The surface at issue lay on an XRE family transcriptional regulator from Bacillota, possibly a single domain of the full protein. It was a patch of helices and connecting loops where positively charged arginines and lysines mingled with glutamines, small polar residues and leucines.

Target sequence: MIHINVERIRQARGVTKTHMAKKLNLSLQGYRHIASGSVRLDAERLKVIGLILNVNPSTFFDDKLTELVIKEIDSIGSNDSVGQPNKNKKRKPGEG

The binder was a helical minibinder of 81 residues.

Starting sequence: SVSRKDLERLISEYLRDEDGDEVEKAIFRAVDELGISRRELKRLLMKDLISMGVDEDMARMGADEFWDDYEKWKAAEAAAQ

In silico complex, binder last:
Amino acid sequence: MIHINVERIRQARGVTKTHMAKKLNLSLQGYRHIASGSVRLDAERLKVIGLILNVNPSTFFDDKLTELVIKEIDSIGSNDSVGQPNKNKKRKPGEG
Amino acid sequence: SVSRKDLERLISEYLRDEDGDEVEKAIFRAVDELGISRRELKRLLMKDLISMGVDEDMARMGADEFWDDYEKWKAAEAAAQ
């Protein structure tokens, strides 16, 4: 589901729901209802969400592509330019 | 039992958000148990939202919508008794 993939990438980017709401010119509860799937996510907002999260909006339609993007985000955040693809997704031990 | 400080901490977690659904329901239960008024809950939410850089009009709208969600939850709880 698209809203789930949006939320997964938002979390991987370390962006709060409050920040998303601010950037989208929505109330916090407005964004939370979109994030939960209670309110439909329109195409205009999806384009802006992609800009905020720095991903192509088509990513959100594809669960596997979303997973790959998340792995890249986690890798960049952990490793500078080394680019080591961490095969083991150990529980995040407080890399902060 | 829940304290006023517990409620404030739950609100802070909710707005800075790791996981919303369990925390949201914990807030609803705390509001109900402590008898928190609409005005006071709105004040608490808006204070944190504004401190996070949210525009005041958007913070007010979000706080009002949160109260609406609380009332829906409360009505659902009453219907289930």

All structures and outcomes here were computed by a structure prediction model, and real binding may differ. Each step applied one or more edits to the binder and compared the result with the reference, the best design up to that point. The starting design, which the model could not place on the target with confidence, was the first reference.

The first step made D17->L, in the loop after the binder's first helix, and predicted binding was weaker. The edit traded a negative charge for a hydrophobic side chain, possibly a poor exchange against so basic a surface. Neither design had a reliable placement, however, so no contact could be blamed.

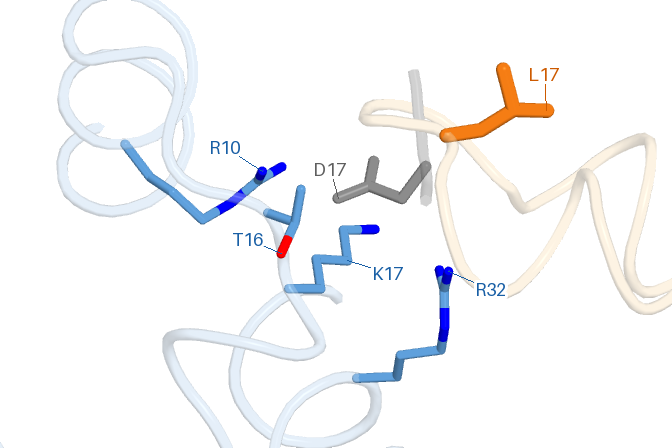
D17->L with target R10, T16, K17 and R32; in the close-ups the old side chain is gray, the new one orange and the target's residues blue. Throughout, dashed lines are the polar contacts of just the one model drawn; a bond that most other predictions lack is treated as absent in the text.

Next came V54->K in a loop, together with M58->F and D69->F in helix 4. This variant was a poorer predicted binder. It added a positive charge and two aromatic rings, but its position on the target stayed uncertain, and the effects of the edits could not be separated.

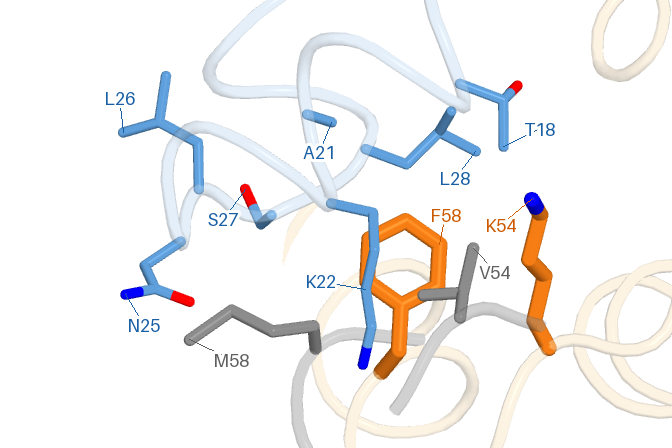
M58->F and V54->K, with target residues including T18, K22, L26 and S27.

E24->R, in helix 2, left predicted binding about the same. Reversing a charge is a drastic chemical change, but with no defined interface before or after, it revealed little about the position. The edit was not kept.

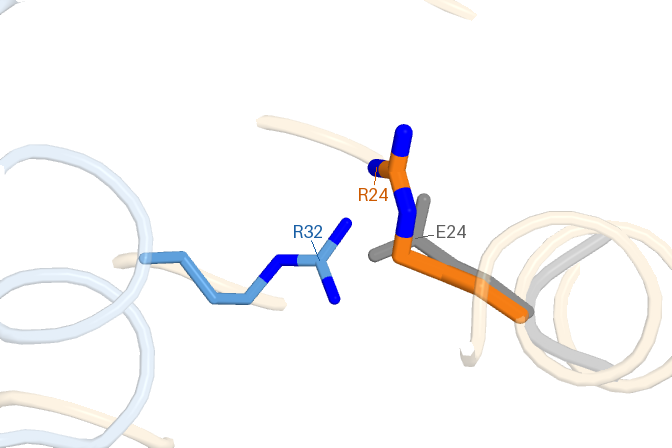
E24->R, shown with target R32.

With G20->D, also in helix 2, the prediction hardly moved. Replacing flexible glycine with an acid did not settle the binder onto a site, and the starting design remained the reference.

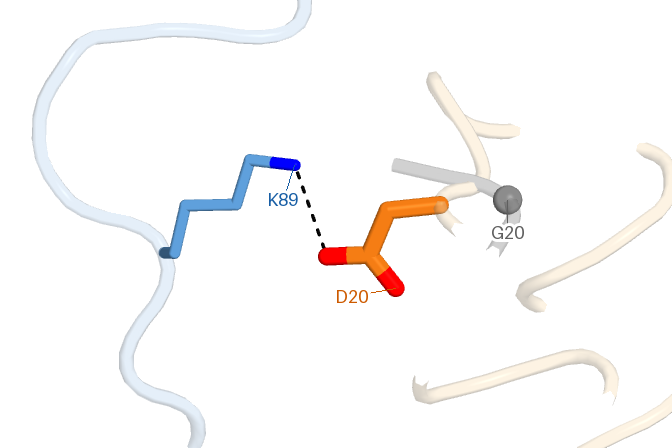
G20->D, shown with target K89.

A step combining Y14->F in helix 1, D17->L in the loop and E65->D in helix 4 came out behind in the prediction. There were again no dependable contacts to compare. D17->L had been unfavorable alone and may have contributed here, which left the lost hydroxyl and the shortened acid unjudged.

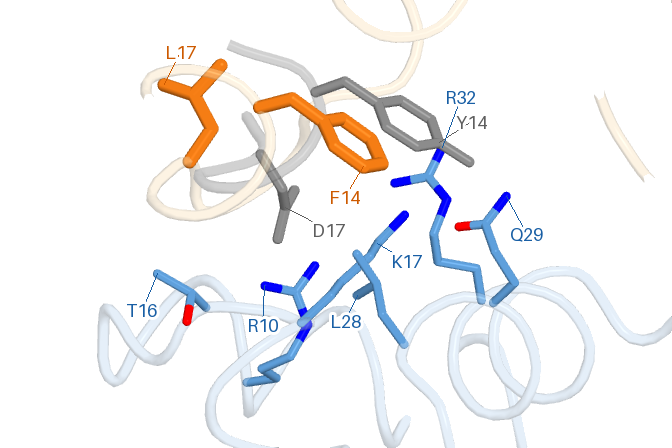
Y14->F and D17->L, with target R10, T16, K17, L28, Q29 and R32.

E65->K, in helix 4, was predicted to weaken binding. A lysine in place of an acid might be unwelcome near a positively charged target, but that was only an inference from charge, since neither design docked convincingly.

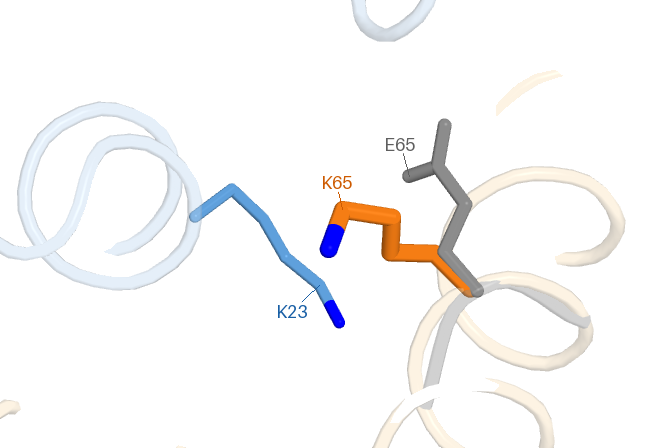
E65->K, shown with target K23.

The next step joined L10->K in helix 1, E18->V in the loop after it and D64->E in helix 4, and the design was predicted to bind far better. A well-defined complex appeared. The binder's V18 rested against target Q11 and G14, while its backbone hydrogen-bonded to target R10. Glycine has no side chain, so it leaves a shallow spot that a compact hydrophobic group can cover.

The binder's K10 and E64 made no consistent contact with the target. That made the valine the likeliest contributor, although it was not tested alone. In this complex the binder's D21 formed salt bridges with target K17 and R32, and its E65 hydrogen-bonded to target S27. All three edits passed into the new reference.

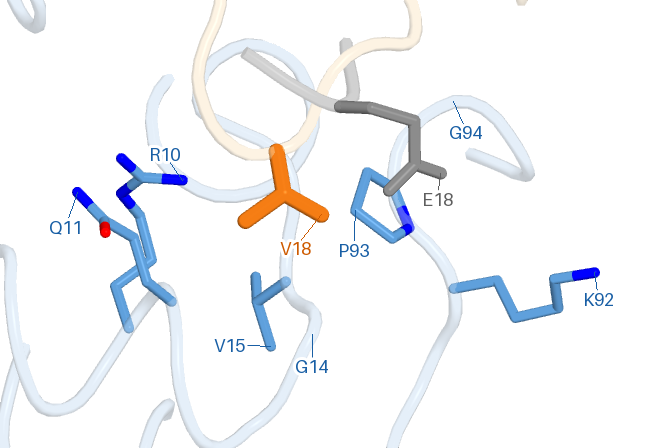
E18->V, with the binders superimposed and target residues including R10, Q11, G14 and V15.

The loop edit V18->M, made with D21->W in helix 2 and F66->Y in helix 4, gave far weaker predicted binding. The model no longer found a dependable placement. Methionine was longer than the valine lying against target Q11 and G14, tryptophan could not replace the aspartate's salt bridges to target K17 and R32, and tyrosine added a hydroxyl to a ring that had leaned on target Q29. Any of these could have mattered, and none was kept.

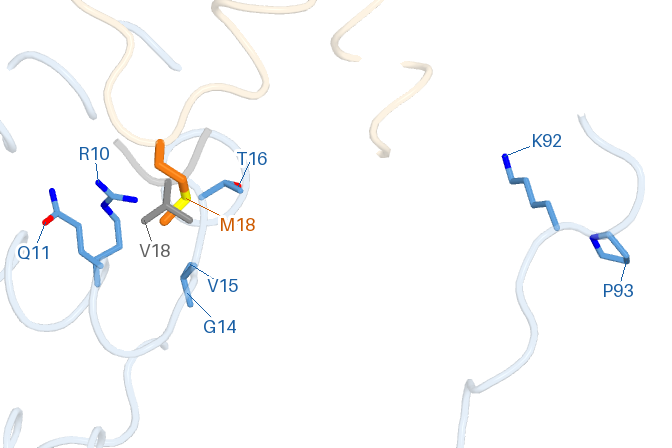
V18->M, with target residues including R10, Q11, G14 and T16.

V18->Y and D19->E in the loop, along with E65->D in helix 4, produced a far poorer predicted binder. The defined complex dissolved here too. A large ring replaced the valine beside target G14, and the neighboring aspartate, which had only grazed target Q11, grew longer. The acid at binder position 65 became shorter, perhaps too short to reach target S27 and Q29. Conserving charge does not conserve geometry, though this step could not assign the loss to one edit.

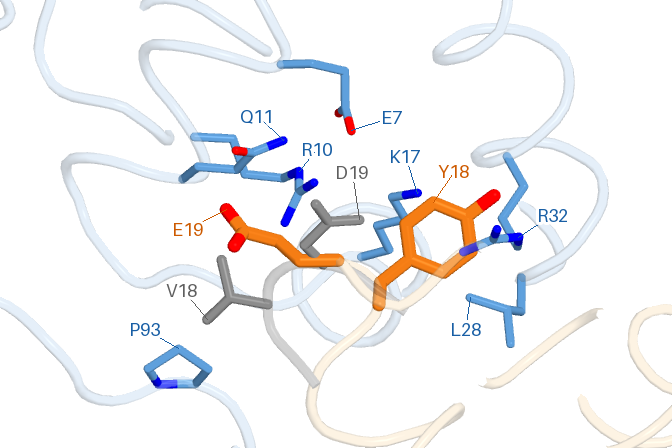
V18->Y and D19->E laid onto the reference complex, with target residues including E7, R10 and Q11.

With E13->M in helix 1, A26->E in helix 2 and G62->N in helix 4, the design came out ahead in the prediction. The binder's G62 had only brushed target S27 and Q29, whereas asparagine sat against S27 and hydrogen-bonded to the backbone of target L28. A short amide suits an exposed piece of backbone because it can both donate and accept hydrogen bonds. Neither M13 nor E26 of the binder engaged the target steadily, so the asparagine was a plausible but unproven source of the gain.

Contacts also shifted elsewhere. The binder's D19 gained a salt bridge to target R10, while coming close to the like charge of target E7, and its D21 settled against target K17. Binder Y14 and F66 lost their packing against target R32 and Q29 respectively, and binder D69 lost a hydrogen bond to target H33. This design became the reference.

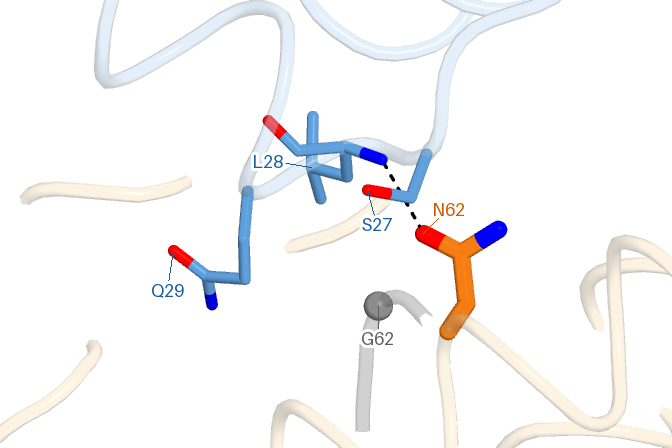
G62->N, with target S27, L28 and Q29.

The loop edits D17->L and D19->V, combined with M58->P in helix 4, were predicted to weaken binding greatly. No trustworthy complex remained. The binder's D17 had merely skimmed target T16, but its D19 had paired with target R10 and hydrogen-bonded to Q11, which a valine side chain cannot do. Its M58 had covered target L26 and S27, and proline both removed that reach and risked distorting the helix.

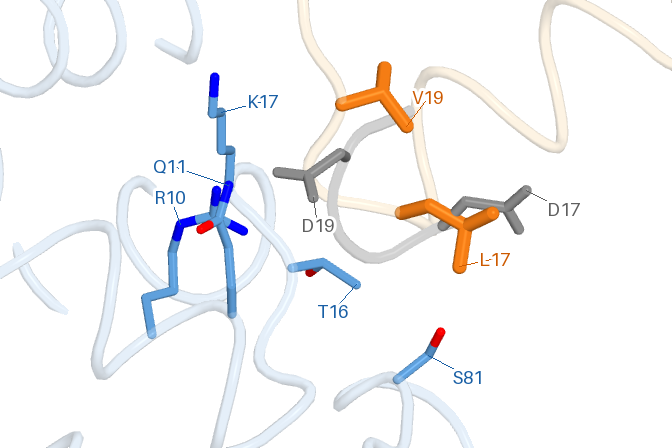
D19->V and D17->L laid onto the reference complex, with target residues including R10, Q11, T16 and K17.

After L15->Y in helix 1, D19->T in the loop and F66->W in helix 4, the binder was predicted to bind far worse. Its placement became uncertain. Binder L15 had hydrogen-bonded to target T18 through its backbone, which a bulkier side chain might have displaced. Threonine gave up the charge that paired with target R10, and tryptophan enlarged a residue only lightly in contact with target Q29. The individual costs were unknown.

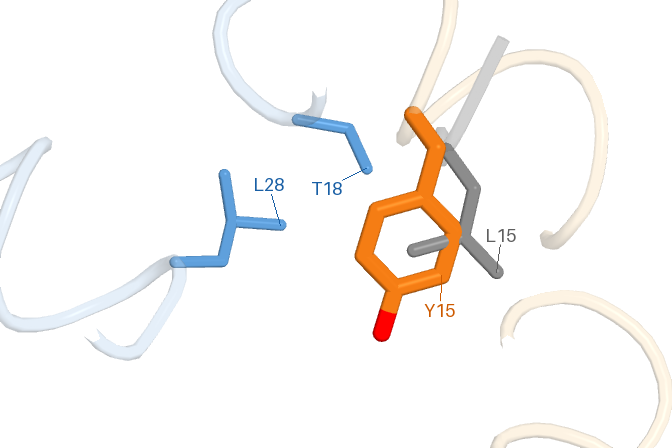
L15->Y laid onto the reference complex, with target T18 and L28.

The loop edit V18->Y was then made alone, and predicted binding was far weaker. The valine's fit against target Q11 and G14 and its backbone hydrogen bond to target R10 gave way to no reliable interface at all. Tyrosine has the same backbone atoms, so the likely trouble was a ring too large to let the loop lie close. This single edit could also have accounted for the earlier loss that included it.

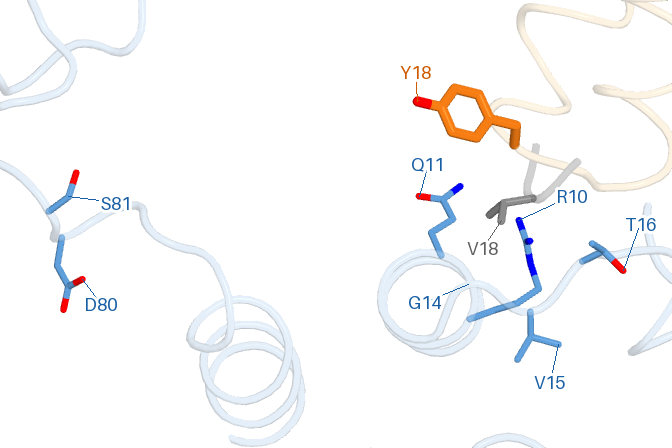
V18->Y, with target residues including R10, Q11, G14 and V15.

R16->Q in helix 1, G53->D in a loop and N62->F in helix 4 together fell far behind in the prediction. The model lost confidence in the complex. Binder R16 and G53 had been marginal partners of target T16 and K22 respectively, while N62 had made a hydrogen bond to the backbone of target L28 that a phenyl ring could not supply. That was the clearest suspect, although replacing a loop glycine can also strain a fold.

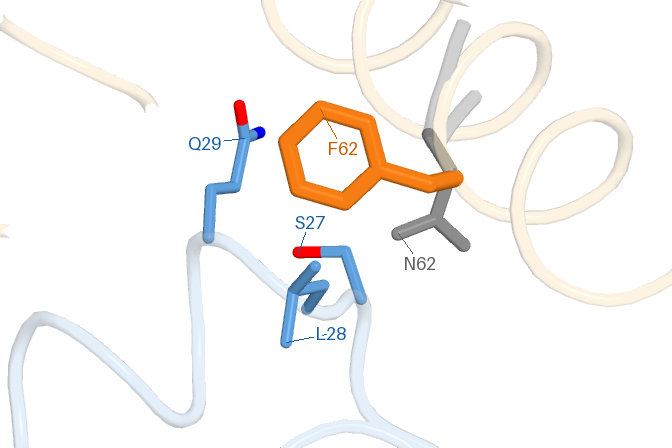
N62->F, with target S27, L28 and Q29.

V2->I, at the binder's N-terminal end, made no appreciable difference to predicted binding. Neither side chain had a lasting contact with the target, so the extra carbon apparently had nothing to act on. The reference was unchanged.

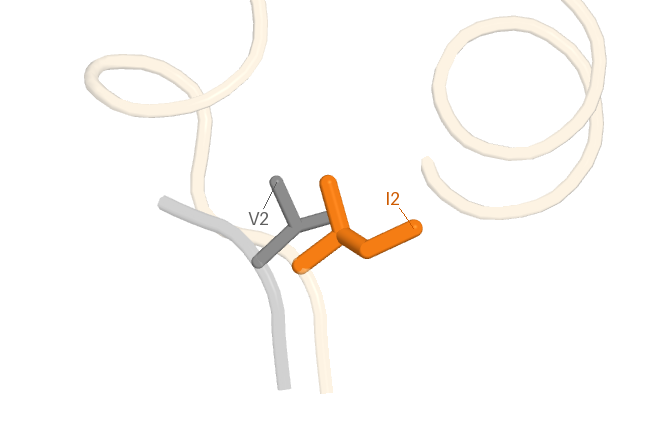
V2->I, with no target residue near enough to be drawn.

A variant carrying Y14->F in helix 1, with E65->D and K72->E in helix 4, was a much poorer predicted binder. It could not be docked with confidence. Binder Y14 had lain against target L28 and hydrogen-bonded to target R32, and phenylalanine kept the ring but lacked the hydroxyl. Shortening binder E65 put its hydrogen bond to target S27 at risk. Binder K72 had no regular partner on the target, so suspicion fell mainly on the two subtle edits.

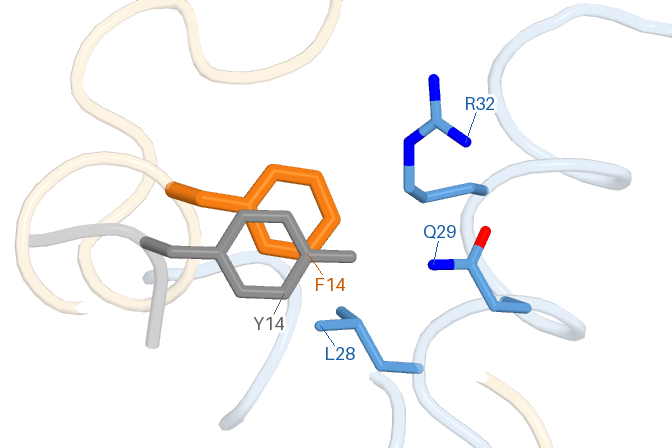
Y14->F, with target L28, Q29 and R32.

D69->M, in helix 4, was predicted to strengthen binding. The aspartate had hydrogen-bonded to target Q29, and the methionine packed against that same residue instead. An exposed hydrogen bond competes with water and may be worth little, while a flexible nonpolar chain can cover the carbon portion of a glutamine. That explanation was an inference, but the gain belonged to this edit alone, and it entered the reference.

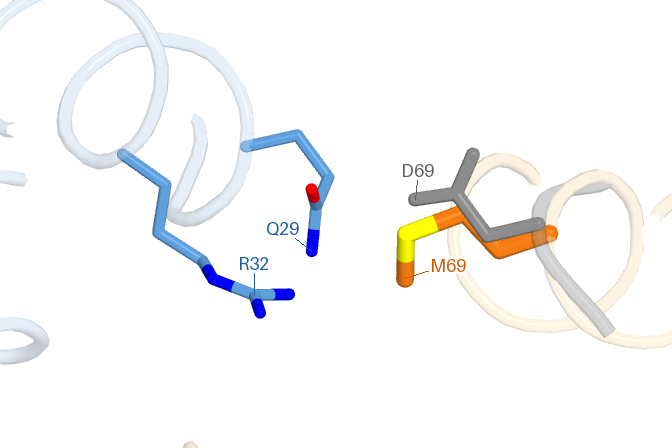
D69->M, with target Q29 and R32.

With V18->Y in the loop and E65->D and D68->N in helix 4, predicted binding was far weaker. The complex was once more undefined. The tyrosine had already been enough to disrupt the fit at target Q11 and G14, so little could be learned about shortening the acid beside target S27, or about neutralizing binder D68, which had no stable target contact.

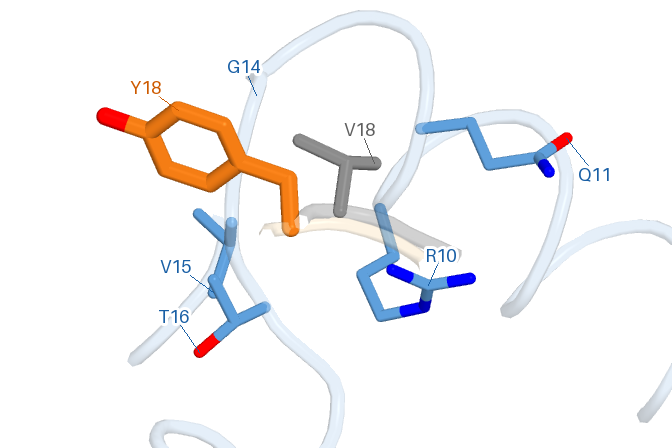
V18->Y, with target R10, Q11, G14, V15 and T16.

N62->D, in helix 4, was predicted to bind worse. Aspartate kept the contact with target S27 and the hydrogen bond to the backbone of target L28, and even added packing against L28, so the contacts did not explain the decline. One possibility is that a charged group cost more to strip of water than a neutral amide of the same size. The asparagine stayed.

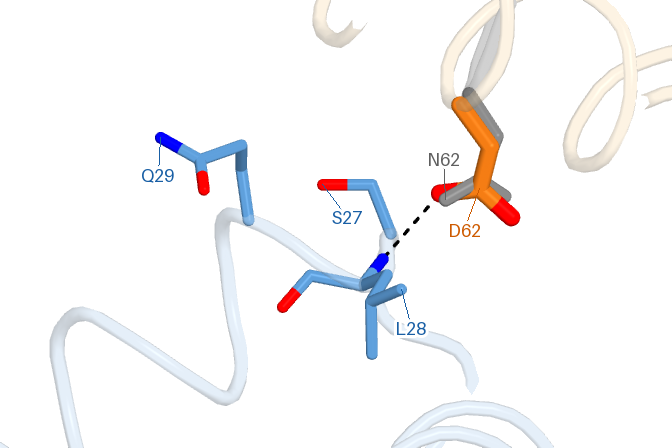
N62->D, with target S27, L28 and Q29.

The best design overall was the reference reached with D69->M, which also carried L10->K, E13->M, E18->V, A26->E, G62->N and D64->E. It was a far better predicted binder than the start, with a confidently modelled interface.

Final sequence: SVSRKDLERKISMYLRDVDGDEVEKEIFRAVDELGISRRELKRLLMKDLISMGVDEDMARMNAEEFWDMYEKWKAAEAAAQ

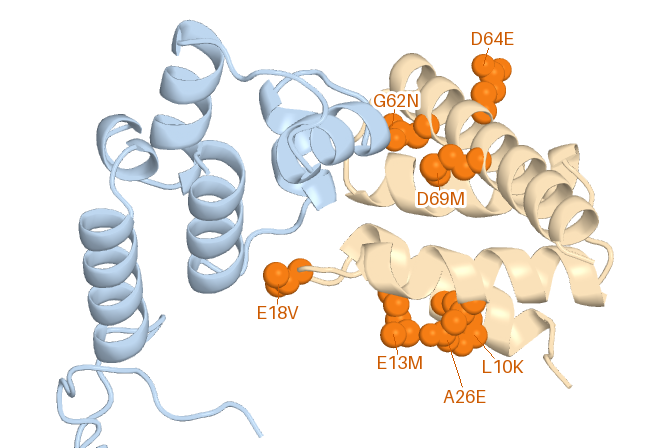
The whole final complex, with the target pale blue, the binder pale orange and side chains that differ from the start as orange spheres.

The predictions favored a binder with a close-fitting loop, well-placed acids and a helix lying along target L26 to Q29. In the loop, binder position 18 called for a compact hydrophobic residue, valine, against target Q11 and G14, with its backbone bonded to target R10. Binder D19, D21 and E24 supplied the negative charge, D19 pairing with target R10, D21 with K17 and R32, and E24 with R32. Binder Y14 offered a ring to target L28 and hydrogen bonds to Q29 and R32, while the backbones of binder L15 and M52 bonded to target T18 and K22 respectively.

Along helix 4, the favored arrangement put the binder's flexible nonpolar M58, M61 and M69 over target L26, S27 and Q29. It had a neutral amide at binder position 62 for the backbone of target L28, and a glutamate at 65 reaching target S27. Many of these preferences rested on modelled contacts or combined edits, with the most direct evidence at binder positions 18, 62 and 69.

The predictions argued most clearly against a bulky ring at binder position 18 and against aspartate at 62 or 69. More tentatively, they discouraged stripping the acids from positions 17, 19 and 21, shortening or reversing the acid at 65, removing the hydroxyl at 14, and putting proline into helix 4.